# Side chains at a nanobody–TusB interface

The target was the sulfurtransferase complex subunit TusB from Zhongshania.

Target sequence: MRLHILNSPESLSRCQSLLVETDSLIFIEDAAVLACRQLSGVNADISLYALDDDLKRRGIIAASNVNAVTMEEFVDLCAEHSQCLSW

Starting nanobody, numbered sequentially: QVQLQESGGGLVQAGGSLRLSCAASGNIFRKNPMGWYRQAPGKEREFVAGISISGRTRYADSVKGRFTISRDNAKNTVYLQMNSLKPEDTAVYYCAVLWLLLRPTPENAKYWGQGTQVTVSS

Modelled complex:
Amino acid sequence: MRLHILNSPESLSRCQSLLVETDSLIFIEDAAVLACRQLSGVNADISLYALDDDLKRRGIIAASNVNAVTMEEFVDLCAEHSQCLSW
Amino acid sequence: QVQLQESGGGLVQAGGSLRLSCAASGNIFRKNPMGWYRQAPGKEREFVAGISISGRTRYADSVKGRFTISRDNAKNTVYLQMNSLKPEDTAVYYCAVLWLLLRPTPENAKYWGQGTQVTVSS
């Protein structure tokens, strides 16, 4: 069970083939733009998060299937996943 | 296709105990925090207890020391042990799959169960 941390829009293409249904994605920094897009080829069972501060700084409203999280909540997500991968 | 099945509700005298159970589908259960909420007539649905994937727990102040949440990953089941019940605990209790352990609002629930009635008589 892995948390994939994406920091750019291009990060998704780098990790997409490795995703399994028990994984989660979190969008931070410039990857926040992914929070308002339809993500082609991503299994719907994969949990989607975005760092709220990064959304607000960019004026992005996340789609209903993306949960905006605080930094404290992000740290908690990292602690609960067996592996965290940065892309 | 998330399925949550609550059981264990009923009528009990004040000071008594009940144990609620909620069985969830396997992958959803094991990858998510689980929680219990309750709703009394005419009131908003409120957080009762939550448990993380690793077993960390959180409780509403009104139930601390009386209620215990636990999970059995082999059975994909979350439990709520309710002791020292009060008439104020009367509500429909809902099992939920959560986005986060630390967020108590009802919007934190990805999926809800159907609810089970708990009635505490004085």
């Amino acid at each position: 069970m892995r948390l994939h941390i994406l920091n750019s829009p291009e990060s998704l293409s780098r990790c997409q083939s490795l995703l399994v249904e028990t994984d989660s994605l979190i969008f931070i920094e410039d990857a926040a733009v992914l929070a308002c897009r339809q993500l082609s080829g991503v299994n719907a069972d994969i949990s989607l998060y975005a760092l709220d501060d990064d959304l607000k700084r960019r004026g992005i409203i996340a789609a209903s299937n993306v949960n905006a999280v605080t930094m404290e909540e992000f740290v908690d997500l990292c602690a609960e996943h067996s592996q965290c991968l940065s892309w | 296709q998330v399925q949550l099945q609550e059981s264990g509700g009923g009528l009990v005298q004040a000071g008594g105990s009940l144990r609620l159970s909620c069985a969830a589908s396997g992958n959803i259960f094991r990858k998510n925090p689980m929680g219990w909420y309750r709703q009394a007539p005419g009131k908003e649905r409120e957080f009762v207890a939550g448990i993380s994937i690793s077993g960390r727990t959180r409780y509403a102040d009104s139930v601390k020391g009386r209620f215990t949440i636990s999970r059995d990953n082999a059975k994909n089941t979350v439990y709520l042990q309710m002791n020292s019940l009060k008439p104020e605990d009367t509500a429909v209790y809902y099992c939920a799959v959560l986005w986060l352990l630390l967020r108590p609002t009802p919007e934190n629930a990805k999926y809800w169960g159907q609810g089970t009635q708990v009635t505490v008589s004085s």

All structures and binding effects here were computed rather than measured, and may be mistaken.

## CDR2 and CDR3 against the helix and strands

The first variant, Ser54Val with Arg103Pro, was predicted to bind less tightly than the running best, then the starting design. In CDR2, Ser54 had hydrogen-bonded to target Glu80. In CDR3, Arg103 had formed a salt bridge with target Glu73 and hydrogen bonds to Asn67 and the Ala68 backbone. Neither new side chain could donate such bonds, though the variant's placement was too uncertain to show what happened.

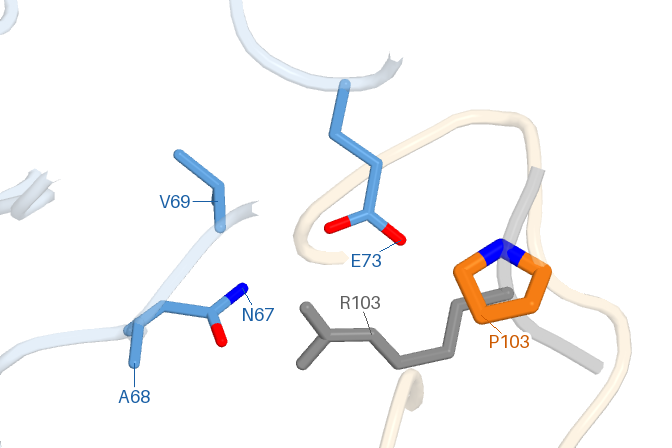
Arg103Pro near target Asn67, Ala68 and Glu73, with the old side chain gray, the new one orange and target residues blue. Dashes in these pictures mark polar contacts in a single prediction; the discussion ignores those that don't recur across predictions.

The predicted effect of Arg56Tyr with Lys110Tyr was weaker binding. Arg56 in CDR2 had formed salt bridges with Asp76 and Glu80 on the target's helix, while Lys110 in CDR3 had hydrogen-bonded to target Ser47. No reliable complex emerged, but removing two positive charges plausibly suited this acidic surface poorly.

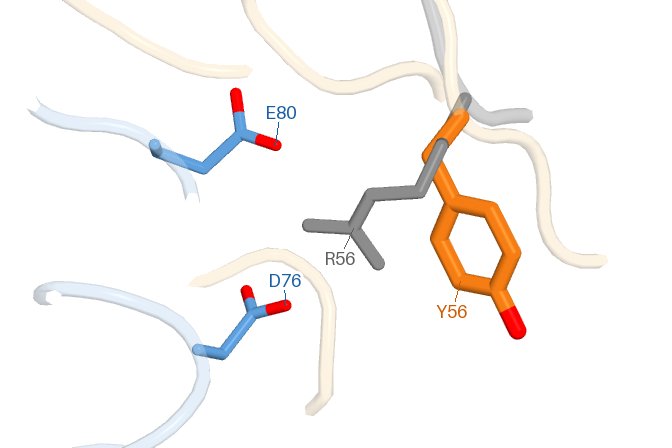
Arg56Tyr beside target Asp76 and Glu80.

Following Trp99Ser and Leu100Tyr, the modelled complex showed impaired binding. In CDR3, Trp99 had rested against target Tyr49 and Asn67, with a backbone hydrogen bond to Tyr49, and Leu100 had nestled against target Val69, Glu73 and Leu77. The new contacts could not be determined. Serine offered little packing surface, and tyrosine may have been too bulky for leucine's place.

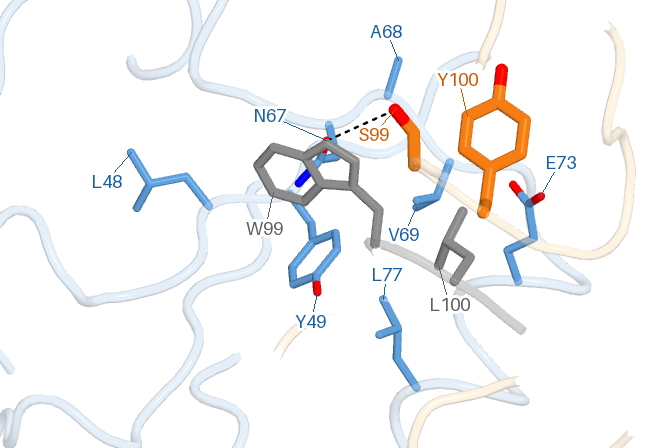
Trp99Ser and Leu100Tyr among target Tyr49, Asn67, Val69, Glu73 and Leu77.

## The target's N-terminus and acidic helix

Carrying Arg30Trp and Ile53Lys, the binder was expected to attach about as firmly as the running best. Arg30 in CDR1 had lacked a stable contact, and tryptophan only grazed target Met1. In CDR2, Lys53 lay against Met1 as isoleucine had, presumably through its hydrocarbon stem. Binder Ile28 and Lys31 gained packing with target Asp45 and Met1, respectively, without evident benefit, and the starting design was retained.

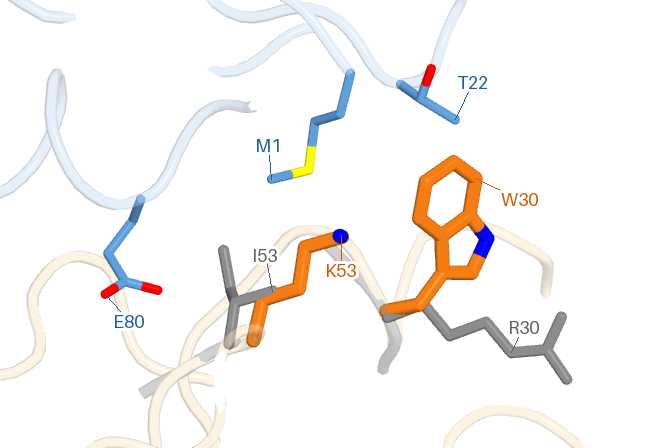
Arg30Trp and Ile53Lys near target Met1, Thr22 and Glu80.

The pair Arg56Tyr and Arg103Ser fell far below the running best in predicted binding. Both arginines had formed salt bridges with the target's helix, Arg56 with Asp76 and Glu80, and Arg103 with Glu73. Neutral replacements could not preserve that pairing, which may explain why the binder found no dependable position.

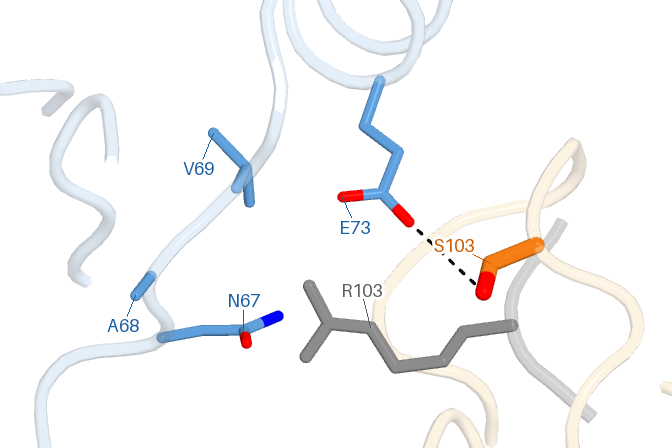
Arg103Ser near target Asn67, Ala68 and Glu73.

The Arg56Ser and Arg103Phe variant was predicted to bind far less tightly than the running best. The same salt bridges were forfeited, and the binding geometry was again unresolved. Small and aromatic residues had now traded places with a similar result, suggesting that size could not stand in for the arginines' charge and hydrogen bonding.

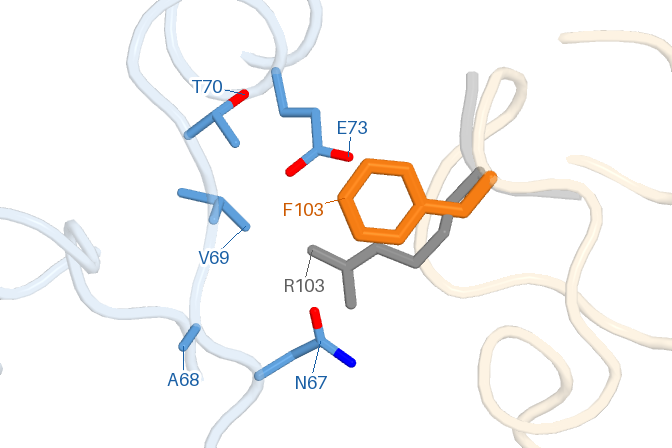
Arg103Phe, laid onto the earlier design's pose, near target Asn67, Ala68 and Glu73.

The computed effect of Arg56Lys with Leu100Tyr was a weaker complex, whose arrangement remained uncertain. Lysine kept the charge that had faced target Asp76 and Glu80, but lacked arginine's broad, forked tip. Tyrosine again replaced the leucine beside target Val69 and Leu77. Either could have been responsible, so lysine's suitability remained open.

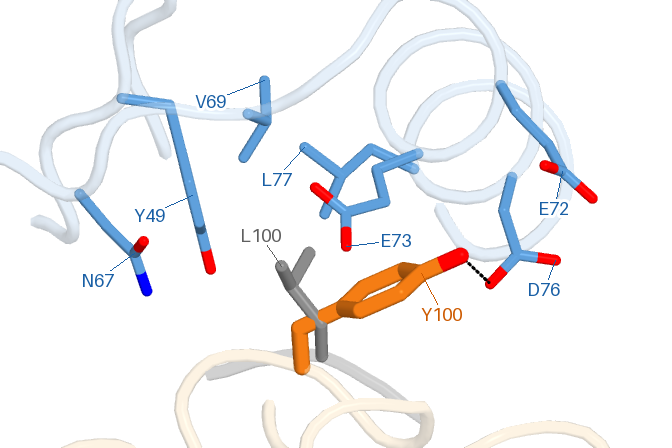
Leu100Tyr near target Val69, Glu73 and Leu77.

## The Met1 region and the Val69–Leu77 patch

Following Lys31Gly and Ile53Trp, the complex showed improved predicted binding. Lys31 in CDR1 had hydrogen-bonded to the backbones of target Glu21 and Asp45 and leaned on Thr22, whereas glycine merely brushed Met1. Trp53 kept isoleucine's packing against target Met1, and binder Ser54 lost its backbone hydrogen bond to Glu80. These contacts did not explain the gain. Perhaps the broad ring covered methionine better while glycine made room. Both substitutions were carried forward in the new running best.

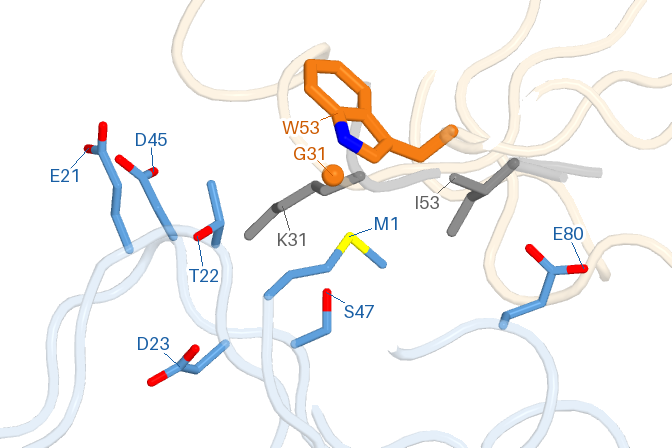
Lys31Gly and Ile53Trp near target Met1, Glu21, Thr22 and Asp45.

Carrying Arg30Ile and Leu100His, the binder was expected to attach far less firmly. In the running best, Arg30 now lay against target Thr22, and Leu100 still met Val69, Glu73 and Leu77. The variant could not be placed reliably. Histidine's polar ring was plausibly a poor partner for that largely hydrophobic patch, though Ile30 may also have contributed.

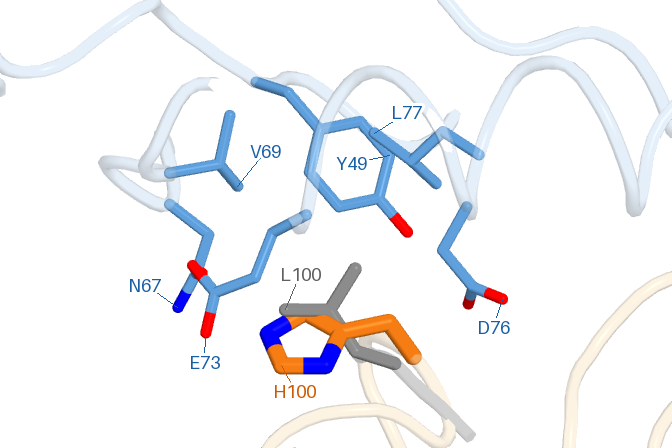
Leu100His, laid onto the earlier design's pose, near target Val69, Glu73 and Leu77.

Gly31Ile with Trp53Val greatly underperformed the running best in the prediction. Ile31 packed against target Met1 and Thr22, exceeding glycine's light touch, but Val53 only skimmed Met1 and Glu80. Binder Ser54 regained its backbone bond to Glu80, while Arg56 stopped packing there. Moving bulk from position 53 to 31 apparently fitted this corner poorly.

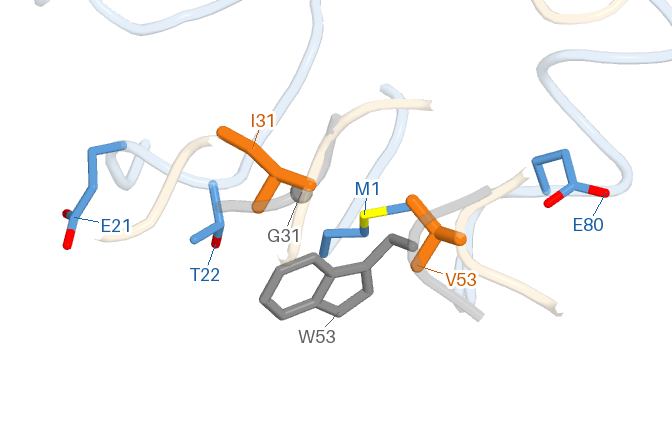
Gly31Ile and Trp53Val near target Met1, Thr22 and Glu80.

## CDR3 and CDR1 along the target's strands, loops and helix

The Trp99Arg and Leu100His variant was predicted to bind much less tightly than the running best. It replaced both the ring against target Tyr49 and the leucine against Val69 and Leu77, and yielded no trustworthy arrangement. Two more polar side chains probably could not reproduce that hydrophobic packing.

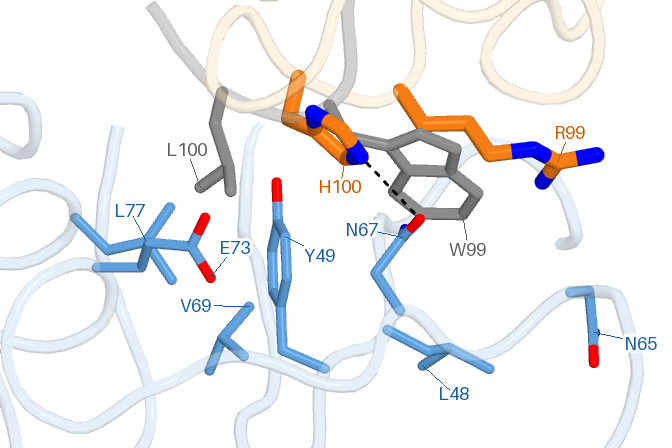
Trp99Arg and Leu100His near target Tyr49, Asn67, Val69 and Leu77.

The predicted effect of Trp99Arg with Pro104Gly was much weaker binding. Arg99 made only glancing contact with target Tyr49 and Asn67, without tryptophan's backbone hydrogen bond. Neither residue at CDR3 position 104 touched the target steadily, but glycine may have loosened the loop. Binder Arg103 and Lys110 lost their hydrogen bonds to target Asn67 and Ser47. New contacts from binder Ser52 and Ser54 to Glu80, and from Leu100 to Tyr49, evidently did not compensate.

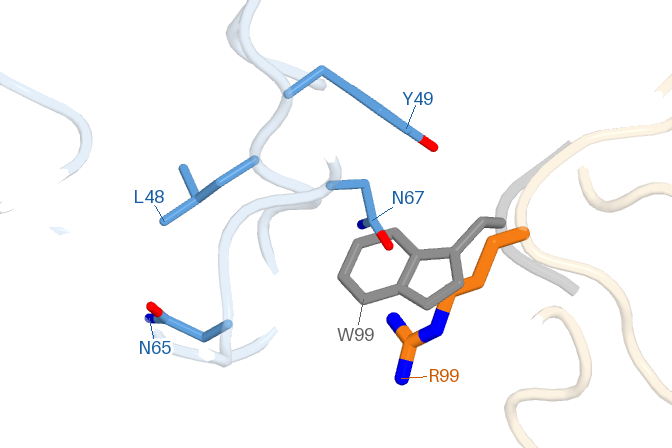
Trp99Arg beside target Tyr49 and Asn67.

Following Arg30Tyr and Arg103Ser, modelled binding was severely impaired. Tyr30 kept the contact with target Thr22 and added Met1. Ser103, however, scarcely reached target Glu73, losing arginine's salt bridge and its bonds to Asn67 and Ala68. Binder Trp99 no longer packed against Tyr49, and Lys110 released Ser47, although CDR2 gained contacts with Glu80. Arg103 may therefore have steadied the wider CDR3 interface.

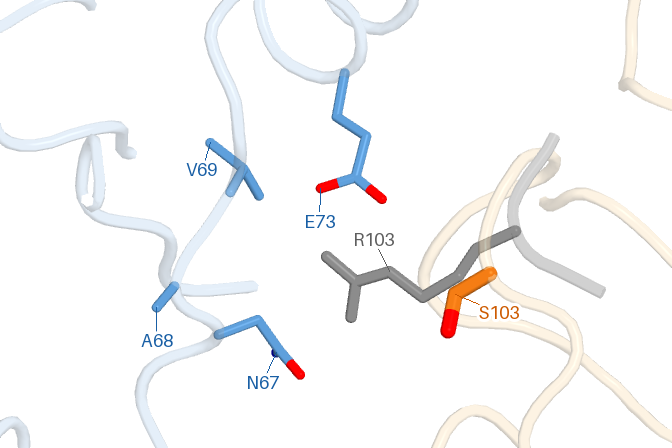
Arg103Ser near target Asn67, Ala68 and Glu73.

Carrying Gly31Tyr and Leu101Ile, the binder was expected to hold much less firmly. Tyr31 packed against target Met1 and Thr22, where glycine had hardly made contact. In CDR3, Ile101 kept leucine's faint contact with target Asp76 and also brushed Glu80. The added contacts did not explain the decline, although a larger residue at 31 had again accompanied a poorer result.

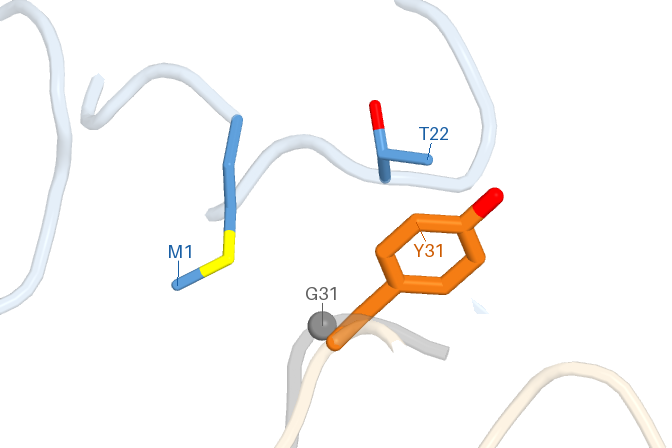
Gly31Tyr beside target Met1 and Thr22.

Asn27Asp with Leu100Ile stood far below the running best in predicted binding. Asn27 in CDR1 had hydrogen-bonded to target Asp45, whereas aspartate made no lasting contact, possibly because like charges repel. Ile100 kept target Val69 and Glu73 but lost Leu77, suggesting that branching mattered even between isomers. Binder Leu102 gained packing against target Glu72.

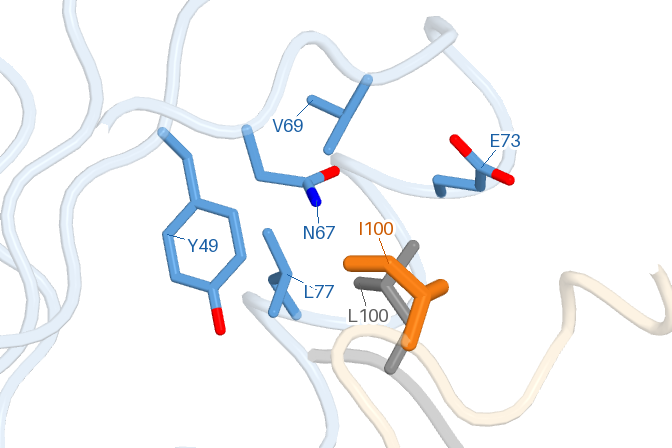
Leu100Ile near target Val69, Glu73 and Leu77.

The Leu102Arg and Glu107Asp variant, altered twice in CDR3, was predicted to bind more tightly than the running best. Arg102 preserved leucine's packing against target Asp76 and added a salt bridge, while binder Arg56 gave up its own bridge to that residue. Asp107 lightly touched target Asn67, where glutamate had made no stable contact. Combining packing with complementary charge was a plausible source of the gain, though neither substitution was tested alone. Both were kept.

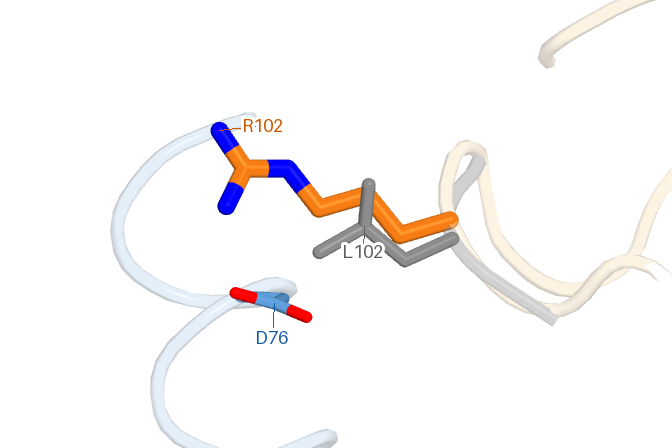
Leu102Arg beside target Asp76.

## What TusB wanted from a binder

The best design overall carried Lys31Gly, Ile53Trp, Leu102Arg and Glu107Asp. Its predicted binding was far better than that of the starting design, with moderate confidence in the modelled interface.

Final sequence: QVQLQESGGGLVQAGGSLRLSCAASGNIFRGNPMGWYRQAPGKEREFVAGISWSGRTRYADSVKGRFTISRDNAKNTVYLQMNSLKPEDTAVYYCAVLWLLRRPTPDNAKYWGQGTQVTVSS

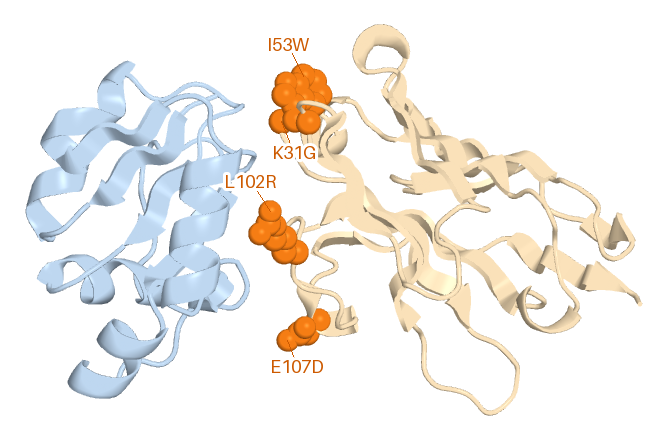
The whole final complex, with the target pale blue, the binder pale orange and side chains differing from the start as orange spheres.

Because substitutions came in pairs, preferences at single positions remained inferences. The predictions favored positive side chains along the target's acidic helix: binder Arg56 at Glu80, Arg102 at Asp76, and Arg103 at Glu73, the last also bonding to Asn67 and Ala68. Beside them, they favored the binder's aromatic Trp99 against target Tyr49 and its aliphatic Leu100 against Val69 and Leu77. At target Met1, the preferred combination was a large ring at binder position 53 with glycine at 31. Hydrogen bonds from binder Asn27 to target Asp45, Asn32 and Lys110 to Ser47, and Ser52 to Glu80 completed the polar contacts.

The predictions disfavored variants that neutralized binder Arg56 or Arg103, replaced Trp99 or Leu100, enlarged Gly31, or put an acid opposite target Asp45. Extra contacts alone did not ensure better predicted binding.